# Substitutions in a minibinder against SurE

The target was the bacterial 5'-nucleotidase SurE.

Target sequence: MQILLTNDDGVYGDGLYAAWQALLDAGHDVFVCVPDRPRSACSHQITMHKPLRVKQIETPVGIAHASNGTPADCVPLALLQLMKTPPDLVVSGINLGPNLGDDVHYSGTVGGAMEGVLNGFRAVAISLVTHENPLWEGAARFLADFVPKAVALDLPRDTFLNVNVPNLPVESLKGARATSQGSRRYKGDITRHTAPVQGEYYWRGGEVVDRAESDDADVLVIKDGWISVTPLHVDITRRDAIATVASVL

Starting minibinder sequence: MRVYSEDGKAEGELLIFPKYLMAIFAVEKGDEVNFVSFKYEKDLSDEEILDLAIEKFEKEFPEIKVKR

Predicted complex (target, then binder):
Amino acid sequence: MQILLTNDDGVYGDGLYAAWQALLDAGHDVFVCVPDRPRSACSHQITMHKPLRVKQIETPVGIAHASNGTPADCVPLALLQLMKTPPDLVVSGINLGPNLGDDVHYSGTVGGAMEGVLNGFRAVAISLVTHENPLWEGAARFLADFVPKAVALDLPRDTFLNVNVPNLPVESLKGARATSQGSRRYKGDITRHTAPVQGEYYWRGGEVVDRAESDDADVLVIKDGWISVTPLHVDITRRDAIATVASVL
Amino acid sequence: MRVYSEDGKAEGELLIFPKYLMAIFAVEKGDEVNFVSFKYEKDLSDEEILDLAIEKFEKEFPEIKVKR
């Protein structure tokens, strides 16, 4: 199959090469367009304030197209200007770090997949659930095996798949489950500090607090050693509340 | 590996692929990132590969000087 591969870790993110090699080994054709530097927590940001540029880079796995844009810029840039044939699937990842629960709203990894869907293509975001000592093999093998399944699924047009993989050896992964988006918030997210001279300033940070309304939540399934596959959609209309809003107009 | 330009305005990152004897060296300066990719001879240390990366980078981008 023809795959457009992007990420938000940029051209020197290890997860890019793990995904790329596994997809080639499975017999897929892979076109790579990624940021030229990390774009962490960029959400679905697009670049309007400067021209987008692209450079080709020889890598051991193939030619990478590196752009000064975000993952959400890289997708239409590749689709509309660089690729000779349309992809069967847009893949964003493999990200170093989880994109679980509410974090999907801030994720450049997820933003790349959302942009794929907005351009009319099936899309998968995939992340490895760790910040250190990554074990890429489990996520890379799952991705390669999942491509034909993701393409064949009968999904609504506005739907993409958000995949999170536990950082475990392949033999320790329990398999994959269809999941819902849980809640991931941060205790002490914004803290106030006082400098002796400059006065008050603030930091983002805090401790992860996971919550779930059901036992199929992504944040729970991951802790139990399962790969999480969450169908998400880009149409954010709360349709069951339209009549409620209309009742006061 | 991180390195900096003589004026401290550029930052370099070295990515090494030992299985392929290949490296990529990326240098950020302002809004621009410039890359060199190259093969290297076996039995080089990471520091020797970095020296080679800087040499190849400065040859292709002579206006940007990088120090270890």
């Amino acid at each position: 199959m023809q795959i457009l591969l992007t990420n938000d870790d940029g051209v020197y993110g290890d997860g890019l090469y793990a995904a790329w090699q596994a997809l080639l080994d499975a017999g897929h054709d892979v076109f790579v367009c990624v940021p030229d530097r990390p774009r962490s927590a960029c959400s679905h940001q697009i670049t309007m304030h400067k021209p987008l540029r692209v450079k080709q880079i020889e890598t051991p796995v193939g030619i990478a197209h590196a752009s000064n844009g975000t993952p959400a810029d890289c997708v239409p840039l590749a689709l509309l200007q660089l690729m000779k044939t349309p992809p069967d699937l847009v893949v964003s990842g493999i990200n170093l770090g989880p994109n679980l629960g509410d974090d999907v709203h801030y994720s450049g990894t997820v933003g790349g997949a959302m942009e794929g869907v907005l351009n009319g293509f099936r899309a998968v975001a995939i992340s490895l659930v760790t910040h250190e000592n990554p074990l890429w093999e489990g996520a890379a093998r799952f991705l390669a095996d999942f491509v034909p399944k993701a393409v064949a699924l009968d999904l609504p047009r506005d739907t993409f798949l958000n995949v999170n993989v536990p950082n475990l050896p392949v033999e320790s992964l329990k398999g994959a489950r269809a999941t819902s988006q849980g809640s991931r918030r941060y205790k002490g997210d914004i803290t106030r500090h006082t400098a002796p001279v400059q006065g008050e300033y603030y930091w983002r940070g805090g401790e992860v607090v996971d919550r779930a309304e059901s036992d199929d939540a992504d944040v729970l399934v991951i802790k139990d050693g399962w790969i999480s596959v969450t169908p998400l959609h880009v149409d954010i209309t709360r349709r069951d509340a339209i009549a409620t809003v209309a009742s006061v107009l | 590996m991180r390195v900096y330009s003589e004026d401290g305005k550029a930052e370099g990152e070295l990515l090494i692929f030992p299985k392929y004897l290949m490296a990529i060296f990326a240098v950020e300066k302002g809004d621009e990132v410039n890359f060199v990719s190259f093969k290297y001879e076996k039995d080089l240390s990471d520091e020797e590969i970095l020296d080679l990366a800087i040499e190849k980078f400065e040859k292709e981008f002579p206006e940007i000087k990088v120090k270890r």

All structures and binding changes described here were predicted by computer, and none was measured.

## The sheet face and its flanking loops

Candidate 1, M22F/D31P/F35I, was predicted to bind worse than the starting design. The binder's Met22 had rested on target Glu58, Thr59 and Pro60, its Asp31 had made a backbone hydrogen bond to target Arg37, and its Phe35 had covered target Val11, Asp36, Ile57 and Ala66. Isoleucine may have covered that patch less fully, but the variant could not be placed reliably. The starting sequence remained the working design.

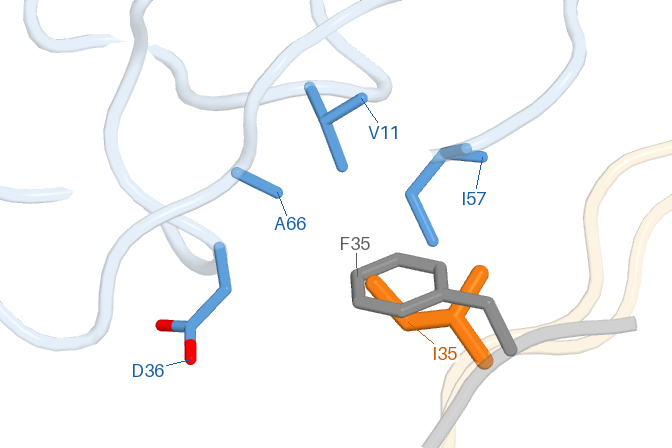
F35I beside target Val11, Asp36, Ile57 and Ala66, with the old side chain gray, the new one orange and the target's residues blue. Dashes in these pictures mark polar contacts in a single prediction; the text follows the consensus of the predictions, so the two can differ.

With Y20W/M22N/I24Y, candidate 2, computed binding fell sharply. The binder's Tyr20 had hydrogen-bonded to target Gln21 and touched Pro60, while Met22 and Ile24, on its third strand, had lain along the target from Ile57 to Pro60. A short polar asparagine or a bulky tyrosine could have disturbed this packing, though no dependable complex emerged to show it.

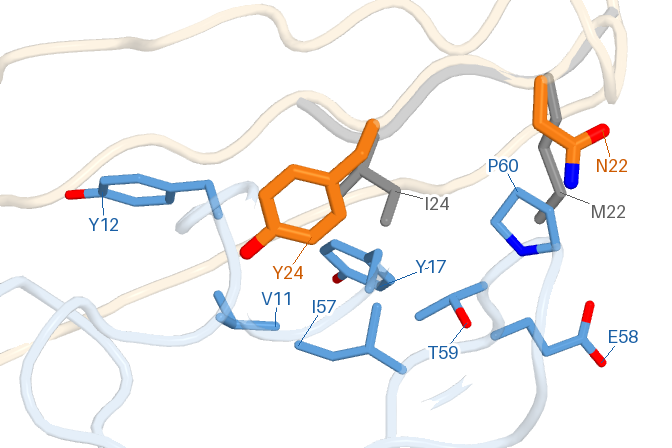
I24Y and M22N, laid onto the earlier design's pose, with target Tyr12, Tyr17, Ile57, Thr59 and Pro60.

Candidate 3 carried F17L/Y20F/I24L and was expected to be a much weaker binder. Phe17, on the binder's second strand, had contacted target Tyr17 and Pro60. The substitutions looked conservative, yet together they removed that ring, took away the hydroxyl of binder Tyr20 and reshaped the side chain facing target Ile57 and Thr59. The new contacts were uncertain.

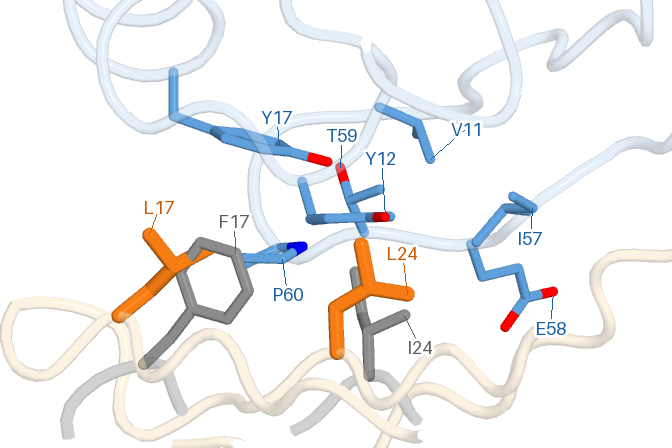
I24L and F17L near target Tyr12, Tyr17, Ile57, Thr59 and Pro60.

L15V/F17Y/E32S, in candidate 4, was predicted to destabilize the complex. The binder's Leu15 had leaned on target Tyr12 and Tyr17, and its loop residue Glu32 had formed a salt bridge with target Lys55. Valine has less reach than leucine and serine has no charge, so either contact might have suffered, but the variant's position was too uncertain to tell.

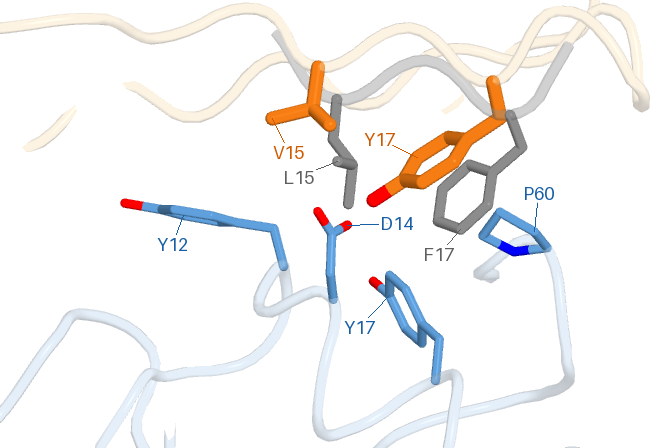
F17Y and L15V with target Tyr12, Asp14, Tyr17 and Pro60.

Candidate 5, F17L/D31P, was predicted to bind far worse. It gave up the binder's aromatic ring next to target Tyr17 and Pro60, and put proline in the loop that had met target Arg37. Proline restricts the backbone and lacks an amide hydrogen, so it may have distorted that loop. No reliable arrangement was found, and the two effects could not be separated.

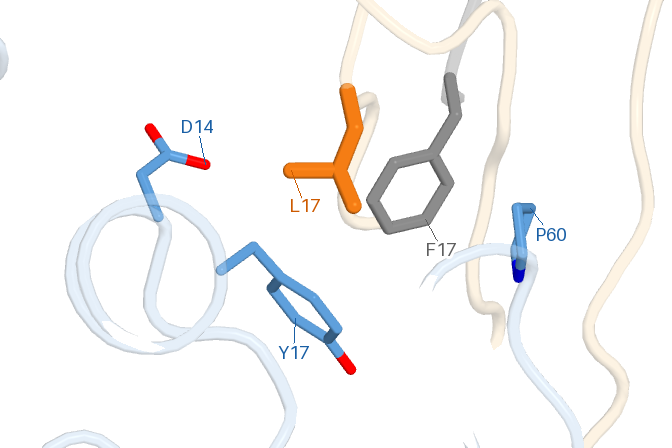
F17L alongside target Asp14, Tyr17 and Pro60.

Computed binding went down steeply for candidate 6, F17Y/A26I/D31T. The binder's small Ala26 had sat against target Tyr12, where a branched isoleucine may have lacked room. The other substitutions added a hydroxyl near target Tyr17 and Pro60 and removed a negative charge near target Arg37. Without a trustworthy structure the cause stayed open, and the working design was unchanged.

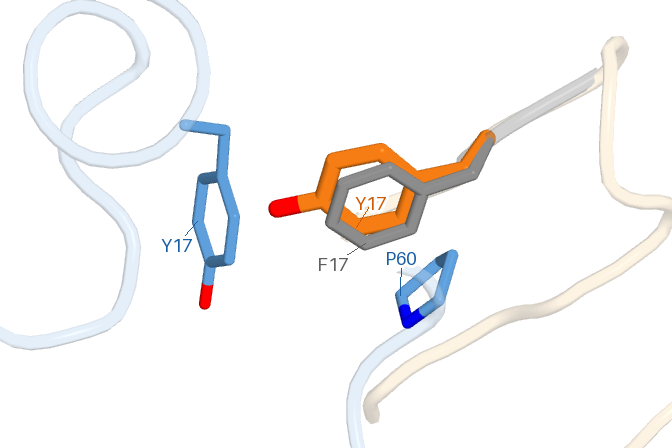
F17Y, superimposed on the earlier design's pose, with target Tyr17 and Pro60.

## Around target Pro60 and Arg37

Candidate 7 had M22F alone and was predicted to bind better. The binder's Phe22 met the same target residues as methionine had: Glu58, Thr59 and Pro60. A flat, rigid ring probably fitted this stretch better than a flexible chain. Nearby, binder Ser37 gained contact with target Glu58, while binder Leu15 and Ile24 lost touch with target Tyr17 and Ile57, respectively. The result suggested that the loss in candidate 1 had involved D31P, F35I or both. M22F entered the working design.

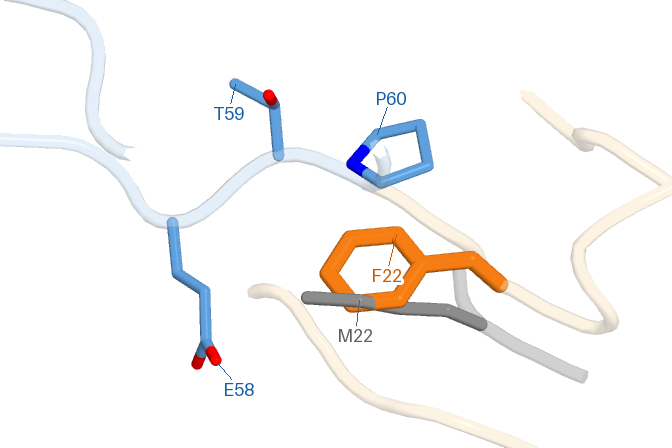
M22F against target Glu58, Thr59 and Pro60.

Y20W/E28D/F35Y, candidate 8, was expected to enhance affinity further. The binder's Trp20 kept tyrosine's contacts with target Pro60 and Val61, and lay against target Gln21 instead of hydrogen-bonding to it. The shorter Asp28 retained the salt bridge to target Arg37, but gave up glutamate's packing there and its hydrogen bond to target Tyr12. A salt bridge between binder Asp31 and target Lys50 also disappeared.

On the binder's fourth strand, Tyr35 still covered target Val11 and Ile57, and exchanged packing on target Asp36 for a hydrogen bond to its backbone. That bond or the broader tryptophan ring could have supplied the gain, but neither was isolated. All three substitutions were carried forward.

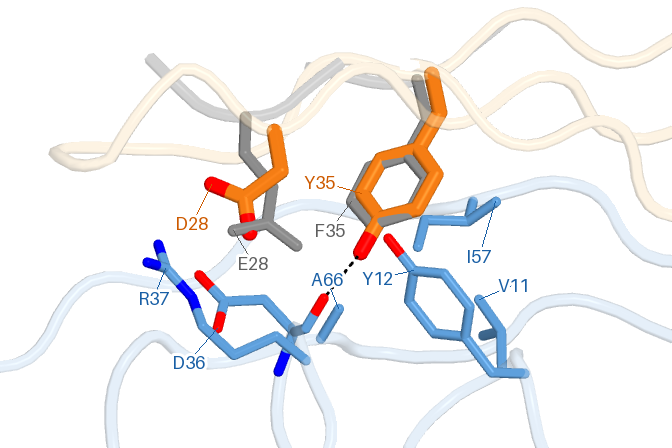
F35Y and E28D among target Val11, Tyr12, Asp36, Arg37, Ile57 and Ala66.

Candidate 9, A26K/E32Q/S37V, was expected to be a far weaker binder than the new working design. It placed a long charged side chain by target Tyr12, neutralized the partner of target Lys55, and removed the hydroxyl through which binder Ser37 had bonded to the backbone of target Glu58. Each was a plausible cost, although the resulting interface could not be modelled with confidence.

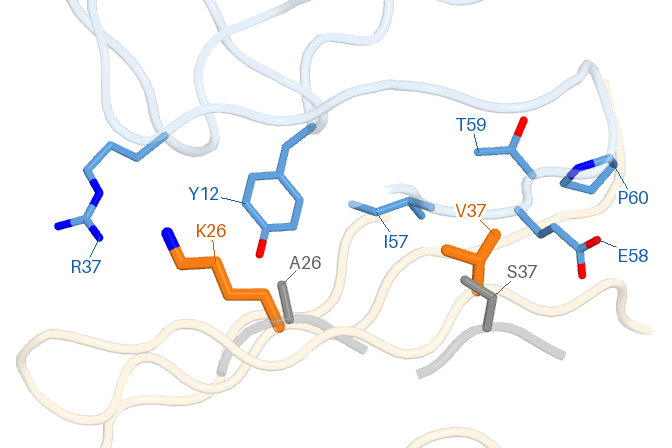
S37V and A26K with target Tyr12, Arg37 and the stretch from Ile57 to Pro60.

The single substitution F22Y, candidate 10, was predicted to destabilize the complex greatly. The binder's Tyr22 kept the contacts with target Glu58, Thr59 and Pro60 and even added a hydrogen bond to the Glu58 backbone, while binder Ser37 lost its packing against that residue. These contacts did not account for so large a drop. Perhaps the hydroxyl cost more to strip of water and accommodate than its new bond repaid.

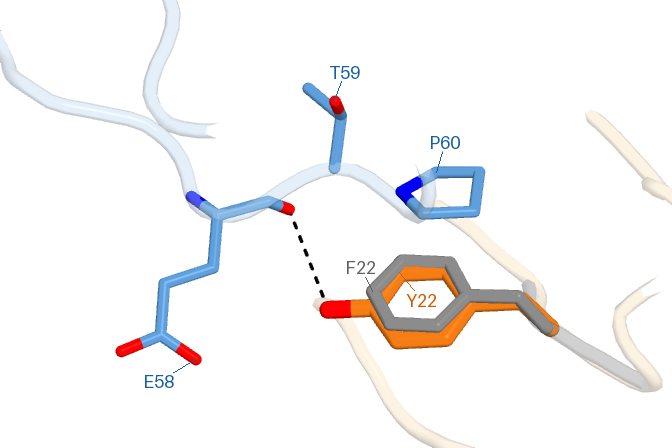
F22Y next to target Glu58, Thr59 and Pro60.

For candidate 11, L15A/F17S/A26S, computed binding dropped a long way. In the working design, binder Leu15 had contacted target Val11 and Tyr12, Phe17 had met target Tyr17 and Pro60, and Ala26 had touched target Tyr12. Smaller or more polar side chains probably left too little nonpolar surface for this aromatic patch. The prediction did not settle on a clear binding mode.

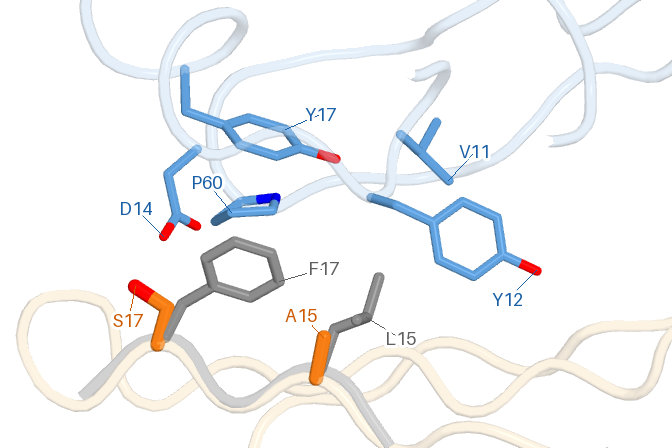
F17S and L15A, laid onto the earlier design's pose, with target Val11, Tyr12, Asp14, Tyr17 and Pro60.

## Target Lys55 and the surrounding interface

Candidate 12 introduced only E32R and was predicted to bind much worse. The salt bridge from binder Glu32 to target Lys55 vanished, and the arginine merely grazed target Arg37. Reversing the charge removed an attraction and set a positive group near two positive target residues, which suggested that this part of the loop needed to stay acidic.

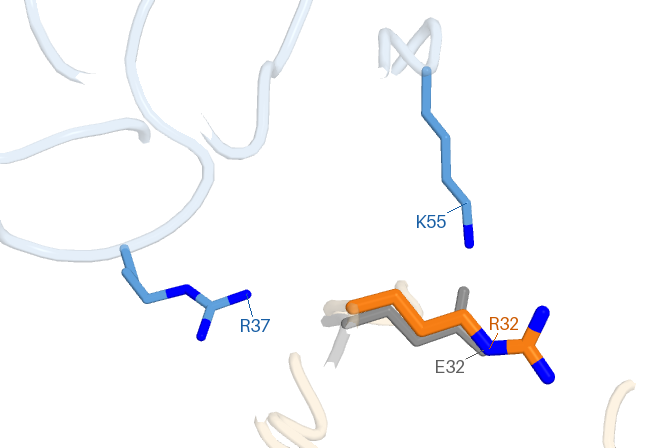
E32R with target Arg37 and Lys55.

F22M/F25L/Y35F, candidate 13, was expected to reduce affinity. The binder's Met22 still reached target Glu58, Thr59 and Pro60. Its Phe35 contacted target Val11, Asp36, Ile57 and Ala66 but lacked the hydrogen bond to the Asp36 backbone, and its position 25 made no consistent target contact in either form. Packing was also lost between binder Trp20 and target Gln21, and between binder Ser37 and target Glu58. The decline agreed with the earlier preference for Phe22, though the other substitutions may have contributed.

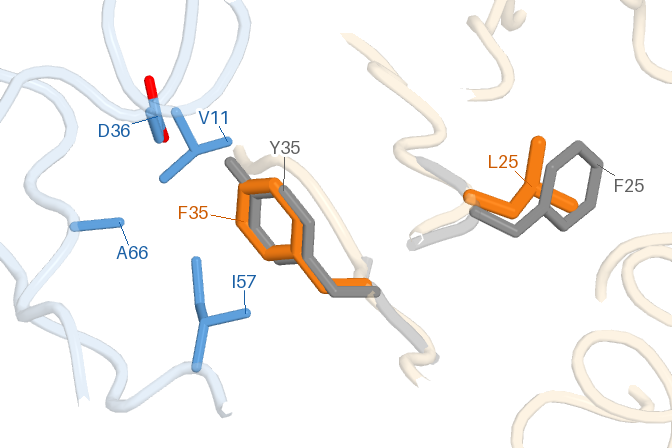
Y35F and F25L, shown with target Val11, Asp36, Ile57 and Ala66.

Computed binding was far lower in candidate 14, F22M/D28E/V36I. It removed the ring facing target Glu58 to Pro60, lengthened the acid paired with target Arg37, and enlarged binder Val36, which had made no lasting contact. Met22 and Glu28 had both been compatible with the starting interface, so V36I or the combination may have mattered. No credible complex was available to check this.

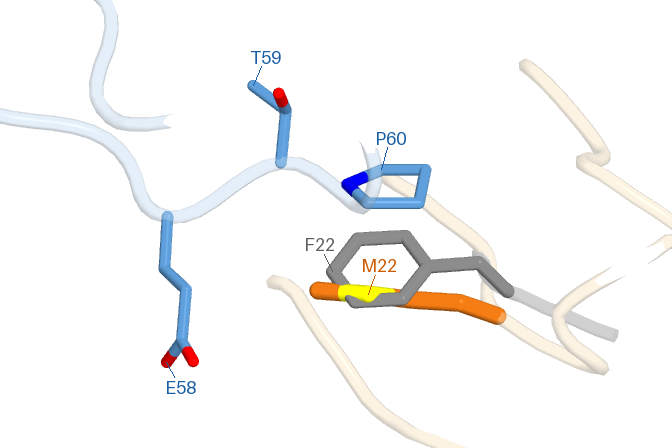
F22M beside target Glu58, Thr59 and Pro60.

Candidate 15, with W20K alone, was expected to be a much weaker binder. The binder's Trp20 had spread across target Gln21, Pro60 and Val61. Lysine hydrogen-bonded to Gln21 and still touched Pro60, but no longer reached Val61, and binder Leup15 lost contact with target Val11. A broad aromatic surface appeared to matter more here than a polar bond.

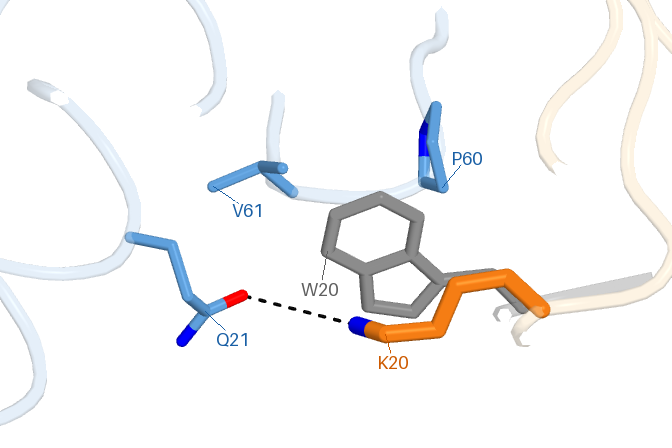
W20K near target Gln21, Pro60 and Val61.

F22I/D28E/V33T, in candidate 16, was predicted to destabilize the complex severely. The binder's Val33 had lain against target Asp36 and Arg37 and formed a backbone hydrogen bond with target Lys55. Threonine made this site polar, while the other substitutions lengthened the acid facing target Arg37 and replaced the ring beside target Pro60. Losing that ring was one plausible cause, but the variant's contacts could not be established.

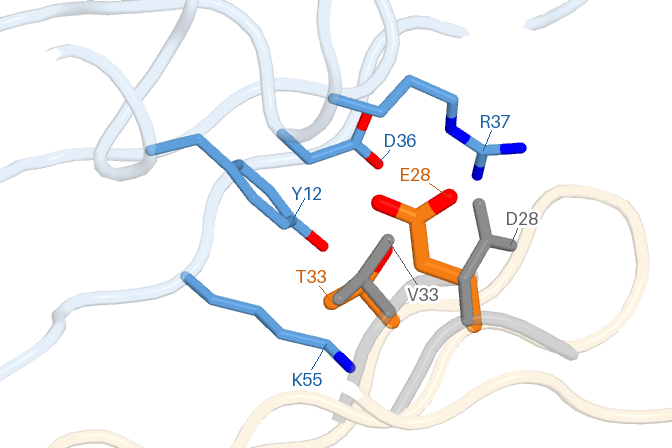
V33T and D28E, overlaid on the earlier design's pose, with target Tyr12, Asp36, Arg37 and Lys55.

With candidate 17, N34D/V66F, computed binding went up. Asn34, on the binder's fourth strand, had hydrogen-bonded to target Lys55, and the similarly sized aspartate turned this into a salt bridge alongside the one from binder Glu32. The binder's loop position 66 had no persistent target contact before or after. The added charge pairing was the likelier explanation, although neither substitution was tried alone. Both were kept.

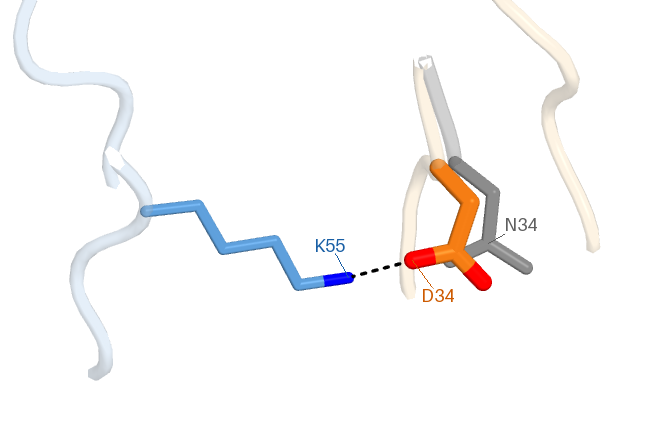
N34D with target Lys55.

## What the predictions favored against SurE

Candidate 17 was the best design overall. It carried Y20W/M22F/E28D/N34D/F35Y/V66F, had a confidently modelled interface, and was predicted to bind far better than the starting design.

Final sequence: MRVYSEDGKAEGELLIFPKWLFAIFAVDKGDEVDYVSFKYEKDLSDEEILDLAIEKFEKEFPEIKFKR

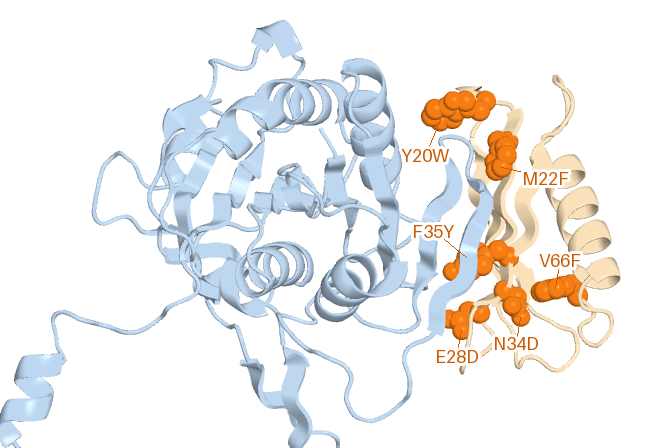
The whole final complex, with the target pale blue, the binder pale orange and the side chains that differ from the start as orange spheres.

The predictions favored aromatic side chains around target Pro60, supplied by binder Phe17, Trp20 and Phe22. Single substitutions gave the clearest evidence: phenylalanine outperformed methionine and tyrosine at position 22, and tryptophan outperformed lysine at position 20. Nonpolar contacts continued across the binder's sheet, with Leu15 and Ala26 on target Tyr12 and Ile24 on target Thr59. Binder Tyr35 combined a ring over target Val11 and Ile57 with a hydrogen bond to the Asp36 backbone, though it was only ever varied in combination.

Opposite the target's basic residues, the predictions favored acids: binder Glu32 and Asp34 for Lys55, and binder Asp28 for Arg37. Hydrogen bonds involving the backbone also linked binder Gly30, Val33 and Ser37 to target Arg37, Lys55 and Glu58, respectively.

The predictions argued against a positive charge at binder position 32, lysine in place of the ring at 20, and a hydroxyl on the ring at 22. Every combination that altered binder Leu15, Phe17, Ile24, Ala26 or Asp31 also lowered computed binding, although none of those positions was tested alone.